# Side-chain replacements in a minibinder against a macro domain protein

The target is a macro domain-containing protein from Gammaproteobacteria.

Target sequence: MHFELVQGDLFESSEEGILLTIDGASKGMEGNLARRFARLNPDAWEEVEYEIRYPMPLGTAKLYEIPPDTGCKYKYCFIASTLNHLDVLSDQNKLKVQSSAFRQVLSLAQAHHVRSVSTAILVGGWRIELCTAFAQMVNTYTNAIQTSTSLPRVNVYIMDQNEHEKLIAFTKEYYPNAQVLERSVKII

Starting binder sequence: QVDVTLELTILEYFANGHIKNSEAAEKLIAKVEANIGEFDKDQKSQADDLMKKLKKLLEEAAKKKQ

Structure prediction before any mutation:
């Protein structure tokens, strides 16, 4: 089991599954990740979006197999509902929604034998503070280890150099057992 | 500025027993206690519960070295 922060472009990743977040209230409310995925993989997105049933409750996730004839390099797409534009949430409730969605992604990956998952930091449309959002993902993954024998490897991508440096400093302060590598940090 | 949400999030990680470093855990407790005036009522209750759990883990780790 493996949780790693990687400096790089999420859409250049090589993991088996990719995690995309949406506003689950209605169709056409794609977040930035889903919108960029759709531009890069239009046939794959058409297949996945057709299967999404709205409304998708906050804090839920679903797994979709991507047909290989779409030319998409990912075999799986996880869709997580992390925003409803009609709701106002406290910071703590935003984190509960985020952790619930991410926990379901981990459960689905385990159940379907997905070995590796690419994701961004799940700041959501609410723009949870970067280090807080990352820390909550670490908490969710670490808690899942306590109840699971086979979780996917999770690679969390951050492209911006300043944000990556902020997370490295944060990691050194709060995750003393983390392994600092050339272009990444292995938290677990 | 004190980021209360961040401190609670990290405190939860430590309180769940993922600490390998008692010094880091004690530093975090001291930081949360110094900042407790910035926490609202529910946040204080949450922080107190997590700190109790973490202090118990530190006591158990200290006994293990004996």
């Amino acid at each position: 089991m493996h949780f790693e922060l990687v400096q790089g472009d999420l859409f250049e990743s090589s993991e088996e599954g990719i995690l995309l977040t949406i506003d689950g209230a209605s169709k056409g409310m794609e977040g930035n990740l889903a919108r960029r995925f759709a531009r890069l993989n239009p046939d794959a997105w058409e297949e996945v979006e057709y299967e999404i049933r709205y409304p998708m409750p906050l804090g839920t996730a679903k797994l979709y197999e991507i047909p290989p004839d779409t030319g998409c390099k990912y075999k799986y797409c996880f869709i997580a509902s992390t925003l409803n534009h009609l709701d106002v949430l406290s910071d703590q409730n935003k984190l509960k929604v985020q952790s619930s969605a991410f926990r379901q992604v981990l459960s689905l990956a385990q159940a379907h034998h997905v070995r590796s998952v690419s994701t961004a930091i799940l700041v959501g449309g609410w723009r949870i503070e970067l280090c807080t959002a990352f820390a909550q993902m670490v908490n969710t993954y670490t808690n899942a280890i306590q109840t699971s024998t086979s979780l996917p490897r999770v690679n969390v991508y951050i492209m911006d150099q300043n944000e990556h440096e902020k997370l490295i400093a944060f990691t050194k302060e709060y995750y003393p057992n983390a392994q600092v590598l050339e272009r990444s940090v292995k938290i677990i | 500025q004190v980021d209360v949400t961040l401190e609670l999030t990290i405190l939860e990680y430590f309180a769940n027993g993922h600490i390998k470093n008692s010094e880091a855990a004690e530093k975090l407790i001291a930081k949360v206690e110094a900042n407790i005036g910035e926490f609202d009522k529910d946040q204080k209750s949450q922080a107190d519960d997590l700190m109790k759990k973490l202090k118990k883990l530190l006591e158990e780790a200290a006994k293990k070295k004996q």

All structures and binding effects here are computed, not measured, and may be mistaken.

Step 1. After the replacement of Asp3 with Asn, the binder is predicted to gain affinity over the starting design. Asp3, in a loop, places a negative charge near the target's Glu129. The neutral amide presumably relieves that repulsion, and it forms hydrogen bonds to the target's Glu129 and Thr132. Asn3 is carried forward.

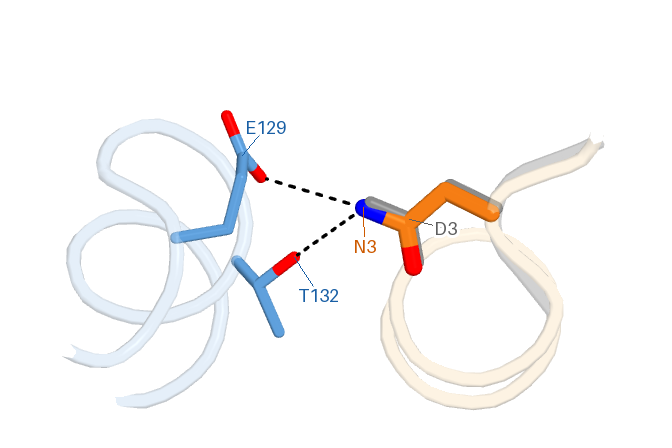
Asp3 to Asn beside Glu129 and Thr132, with the old side chain gray, the new one orange and target residues blue. Each close-up shows one of several predicted models, with close polar atoms joined by dashes; the text counts only contacts that most of the models share.

Step 2. Leu6 to His, in the binder's first helix, is predicted to weaken binding greatly. Leucine rests against the target's Cys131, Thr132 and Phe170. With histidine, no reliable bound arrangement emerges, so its contacts are unknown. A polar ring probably suits this largely nonpolar patch poorly. Leu6 stays.

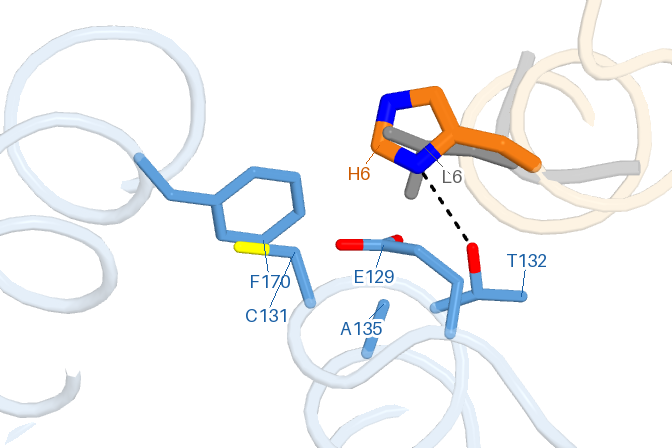
Leu6 to His, with the target's Cys131, Thr132 and Phe170.

Step 3. The model suggests that changing Thr5 to Ser leaves affinity about where it was. This first-helix threonine only grazes the target's Asp91, Leu95 and Thr132, and serine still brushes the last two. The missing methyl group seems to contribute little. Thr5 stays.

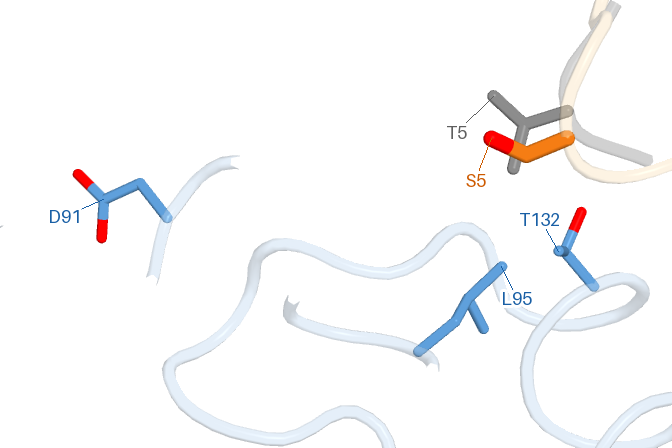
Thr5 to Ser, with the target's Asp91, Leu95 and Thr132.

Step 4. Should Leu6 become Ile, recognition of the target is expected to deteriorate sharply. Isoleucine still meets the target's Thr132 and Phe170 but misses Cys131, and the binder's Asn3 loses both hydrogen bonds. Since this isomer branches closer to the backbone, the site apparently demands leucine's shape as well as its hydrophobicity. Leu6 is retained.

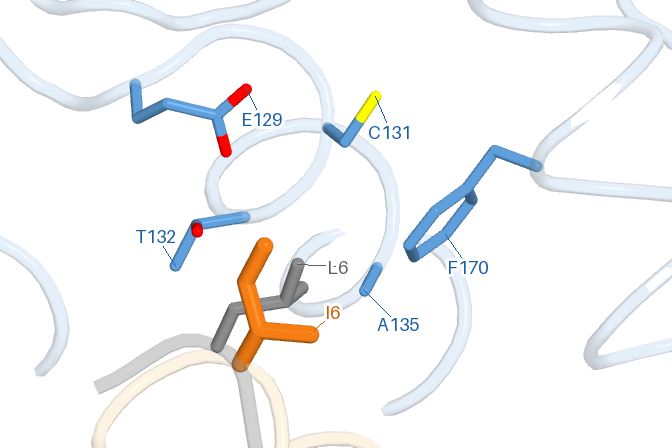
Leu6 to Ile, with the target's Cys131, Thr132 and Phe170.

Step 5. After Thr9 changes to Val, the binder shows a predicted gain over the best design so far. This first-helix position keeps its contact with the target's Ala135 and its backbone hydrogen bond to Asn139, though it loses Gln136. Elsewhere, the binder's Asn16 takes over from His18 in bonding to the target's Asn143, and Ile19 leaves the target's Pro176. Exchanging a hydroxyl for a methyl plausibly suits the nonpolar alanine without adding bulk. Val9 is carried forward.

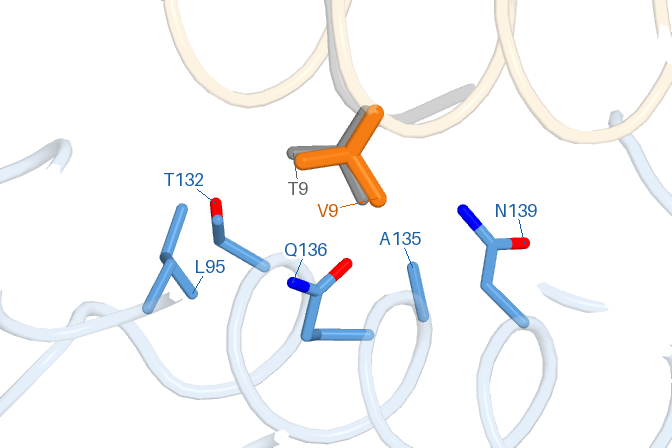
Thr9 to Val, with the target's Ala135, Gln136 and Asn139.

Step 6. Lys20 to Pro, in a binder loop, leaves predicted binding essentially as is. Lysine only skims the target's Asn177, whereas proline lies against its Pro176. The binder's Thr5 gains contact with the target's Leu95, but Asn21 loses Pro176 and Asn16 loses its bond to Asn143. These shifts may cancel. Lys20 stays.

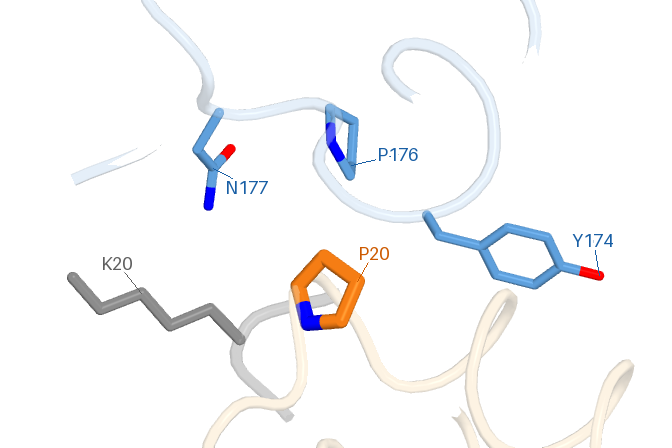
Lys20 to Pro near the target's Pro176 and Asn177, with the old binder laid onto the new pose.

Step 7. The model suggests that changing Asn3 to Val lowers affinity. Valine cannot reproduce the amide's hydrogen bond to the target's Glu129 and makes no lasting contact. The neighboring Val2 now touches Glu129, and His18 bonds to the target's Asn143 again, but these gains seem not to compensate. Asn3 is kept.

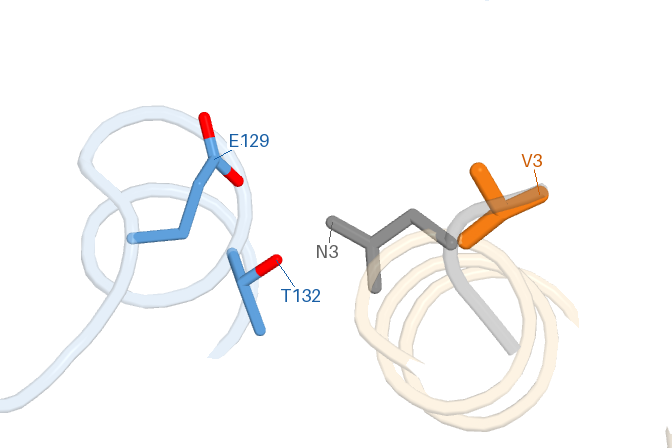
Asn3 to Val, with the target's Glu129 and Thr132.

Step 8. Should Ile10 become Asn, recognition is expected to deteriorate severely. Both side chains reach from the first helix to the target's Phe170 and Tyr174, though the binder's Tyr13 now loses the target's Val138. The likely cost is an amide shielded from water by aromatic rings, where isoleucine offers a matching nonpolar surface. Ile10 stays.

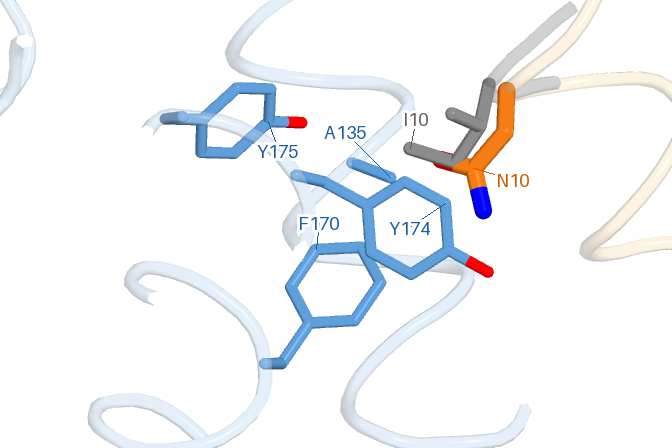
Ile10 to Asn, with the target's Phe170, Tyr174 and Tyr175.

Step 9. After Val9 changes to Tyr, the binder shows a large predicted loss of affinity. Tyrosine touches the target's Ala135, Gln136 and Asn139, but the backbone hydrogen bond to Asn139 disappears. Although new contacts form elsewhere, the binder's Asn3, Leu6 and Ile10 lose Glu129, Thr132 and Phe170, respectively. The ring seems too large for the helix to sit as before. Val9 remains.

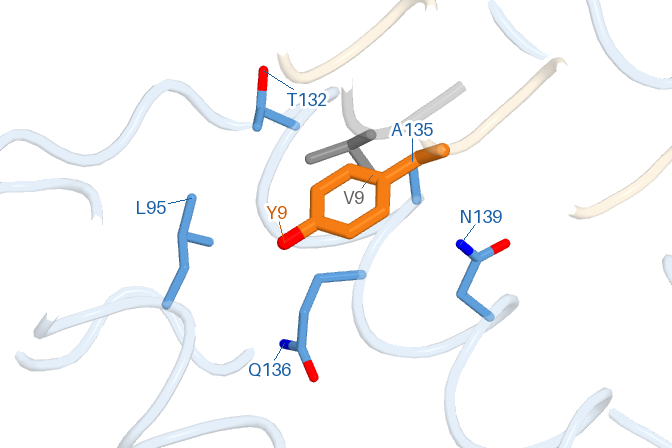
Val9 to Tyr, with the target's Ala135, Gln136 and Asn139.

Step 10. Lys31 to Tyr, in the binder's second helix, is predicted to weaken binding greatly. Lysine forms a salt bridge with the target's Glu173 and a hydrogen bond to its Tyr174. Tyrosine holds no steady contact, the binder shifts position, and Asn3 loses its bond to the target's Glu129. A rigid, uncharged ring apparently cannot stand in for the flexible, positive chain. Lys31 stays.

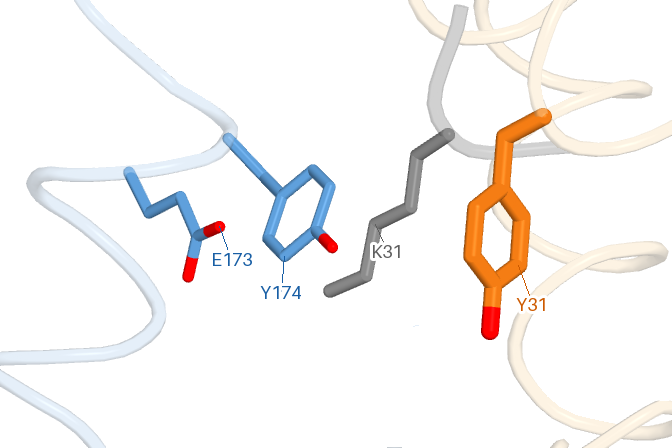
Lys31 to Tyr, with the target's Glu173 and Tyr174.

Step 11. The model suggests that changing Lys31 to Glu leaves affinity lower than before. Glutamate loses both of lysine's interactions and only brushes the target's Tyr174. The binder's Lys27 takes over the salt bridge with Glu173, which may explain why the loss is smaller than with tyrosine. Lys31 is retained.

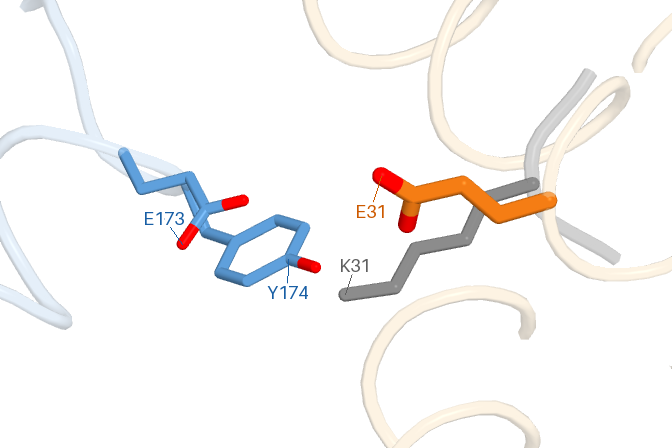
Lys31 to Glu, with the target's Glu173 and Tyr174.

Step 12. Should Ala24 become Val, recognition is expected to improve. From the second helix, alanine reaches only the target's Pro176, while valine spans Pro176 and Tyr174. The binder's Val9 also gains contact with the target's Gln136. Two extra methyl groups probably fill spare room beside the two rings. Val24 is carried forward.

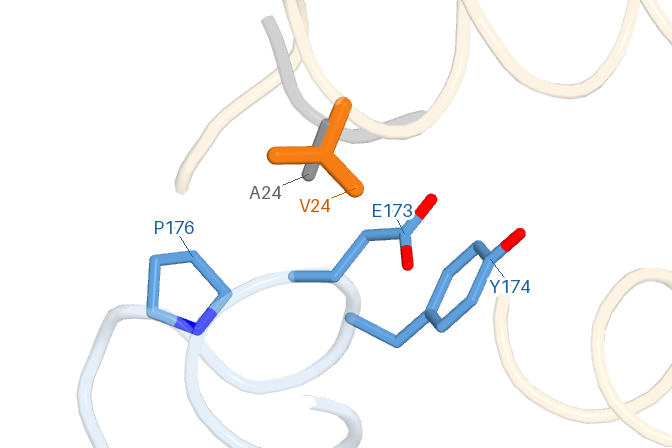
Ala24 to Val, with the target's Tyr174 and Pro176.

Step 13. After Val24 changes to His, the binder is predicted to lose affinity relative to the best design so far. Histidine still touches the target's Tyr174 and Pro176 and adds a hydrogen bond to the backbone of Glu173, but the binder's Leu6 loses the target's Cys131. A compact nonpolar group seems worth more here than the extra bond. Val24 stays.

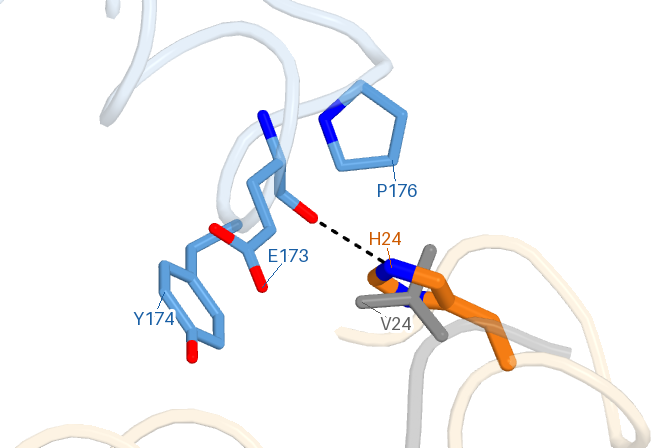
Val24 to His, with the target's Glu173, Tyr174 and Pro176.

Step 14. Ser45 to Ala, in the binder's third helix, leaves predicted binding about the same. Neither residue makes lasting contact with the target, so the hydroxyl presumably plays no part in recognition. Ser45 stays.

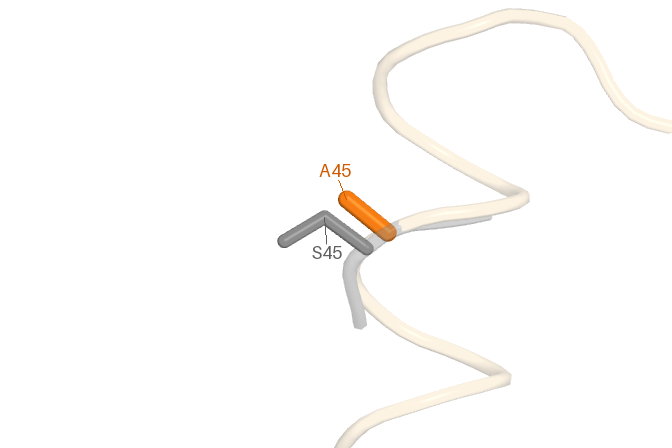
Ser45 to Ala, with no target residue close enough to be drawn.

Step 15. The model suggests that Lys20 to Pro, now with Val24 present, again leaves affinity roughly where it was. Proline meets the target's Pro176 and makes a backbone hydrogen bond to Asn177, which lysine merely skims. The binder's Thr5 and Tyr13 gain contacts while Val9, Asn16 and Asn21 lose some, apparently another even trade. Lys20 is kept.

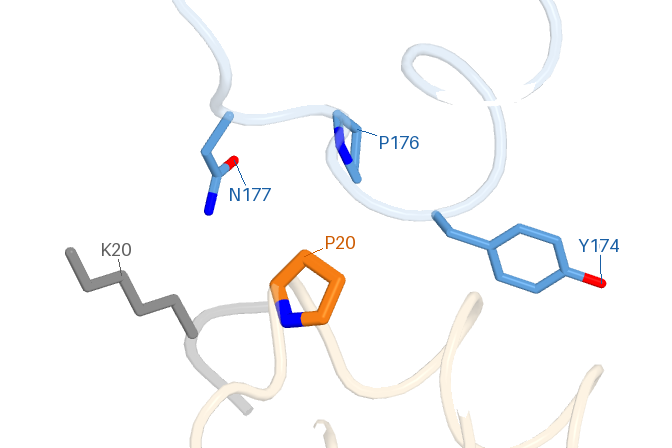
Lys20 to Pro, with the target's Tyr174, Pro176 and Asn177.

Step 16. Should Glu7 become Ser, recognition is expected to deteriorate. Neither residue steadily touches the target, so direct contacts do not explain this. The binder's Phe14 gains a contact, but Asn3, Leu6 and Tyr13 lose the target's Thr132, Cys131 and Val138, respectively. Serine favors helices less than glutamate does and may unsettle the first helix. Glu7 stays.

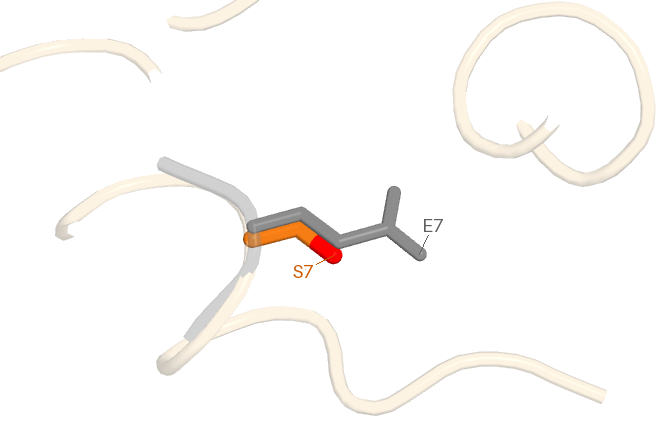
Glu7 to Ser, with no target residue close enough to be drawn.

Step 17. After Asn3 changes to Leu, the binder shows a predicted loss of affinity. Asparagine here hydrogen-bonds to the target's Thr132, whereas leucine finds no steady partner. Contacts gained by the binder's Val2, Tyr13 and Lys31 do not make up the difference. As with valine, the missing polar group is the likely cause. Asn3 remains.

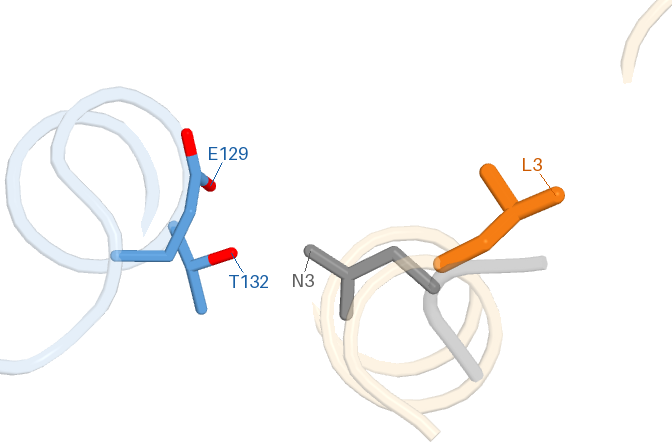
Asn3 to Leu, with the target's Glu129 and Thr132.

Step 18. Phe14 to Trp, in the binder's first helix, is predicted to weaken binding. Phenylalanine only grazes the target's Tyr174. Tryptophan bonds to that residue's backbone and touches Pro176, but the binder's Val24 loses Tyr174. The larger ring may disrupt a better contact than those it adds. Phe14 stays.

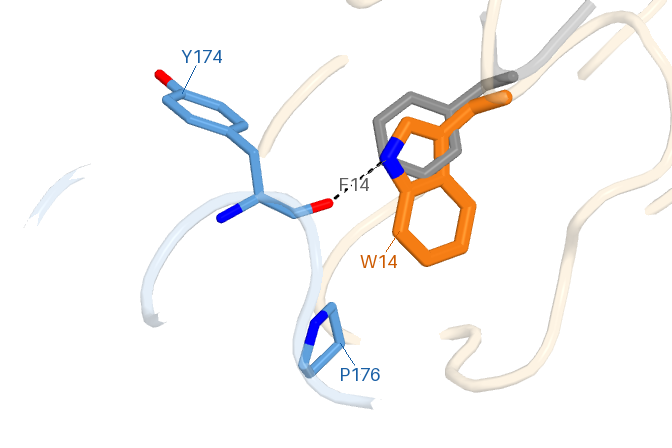
Phe14 to Trp, with the target's Tyr174 and Pro176.

The best design overall carries Asp3 to Asn, Thr9 to Val and Ala24 to Val. It is predicted to bind far better than the starting design, with a confidently modelled interface.

Final binder sequence: QVNVTLELVILEYFANGHIKNSEVAEKLIAKVEANIGEFDKDQKSQADDLMKKLKKLLEEAAKKKQ

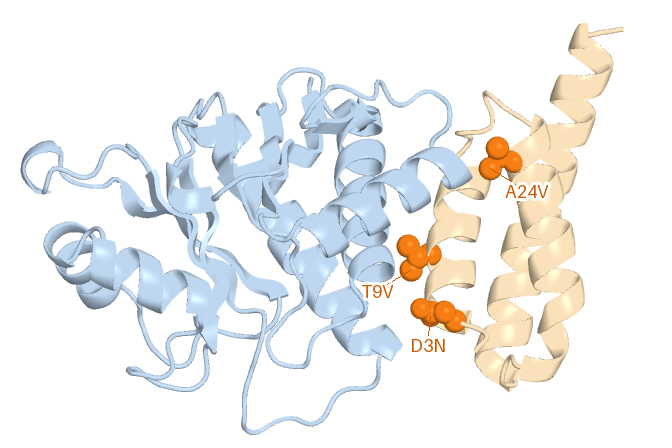
The final complex, with the target pale blue, the binder pale orange and the side chains that differ from the start as orange spheres.

The predictions favor a binder whose first helix presents closely fitted nonpolar side chains: Leu6 against the target's Cys131, Thr132 and Phe170, a compact Val9 against Ala135, and Ile10 against Phe170 and Tyr174. On the second helix, they favor Val24 beside the target's Tyr174 and Pro176, and a positive Lys31, which bonds to Tyr174 and in some models pairs with Glu173. Position 3 does best with a neutral amide near the target's Glu129 and Thr132. The binder's Tyr13, Asn16, His18, Asn21 and Gln46 also contact the target but go untested, while positions 5, 20 and 45 tolerate the replacements tried.

The predictions disfavor acidic or purely nonpolar residues at binder position 3, polar groups at 6 and 10, and even isoleucine at 6. They also count against larger rings at 9, 14 and 24, loss of the lysine at 31, and serine at 7.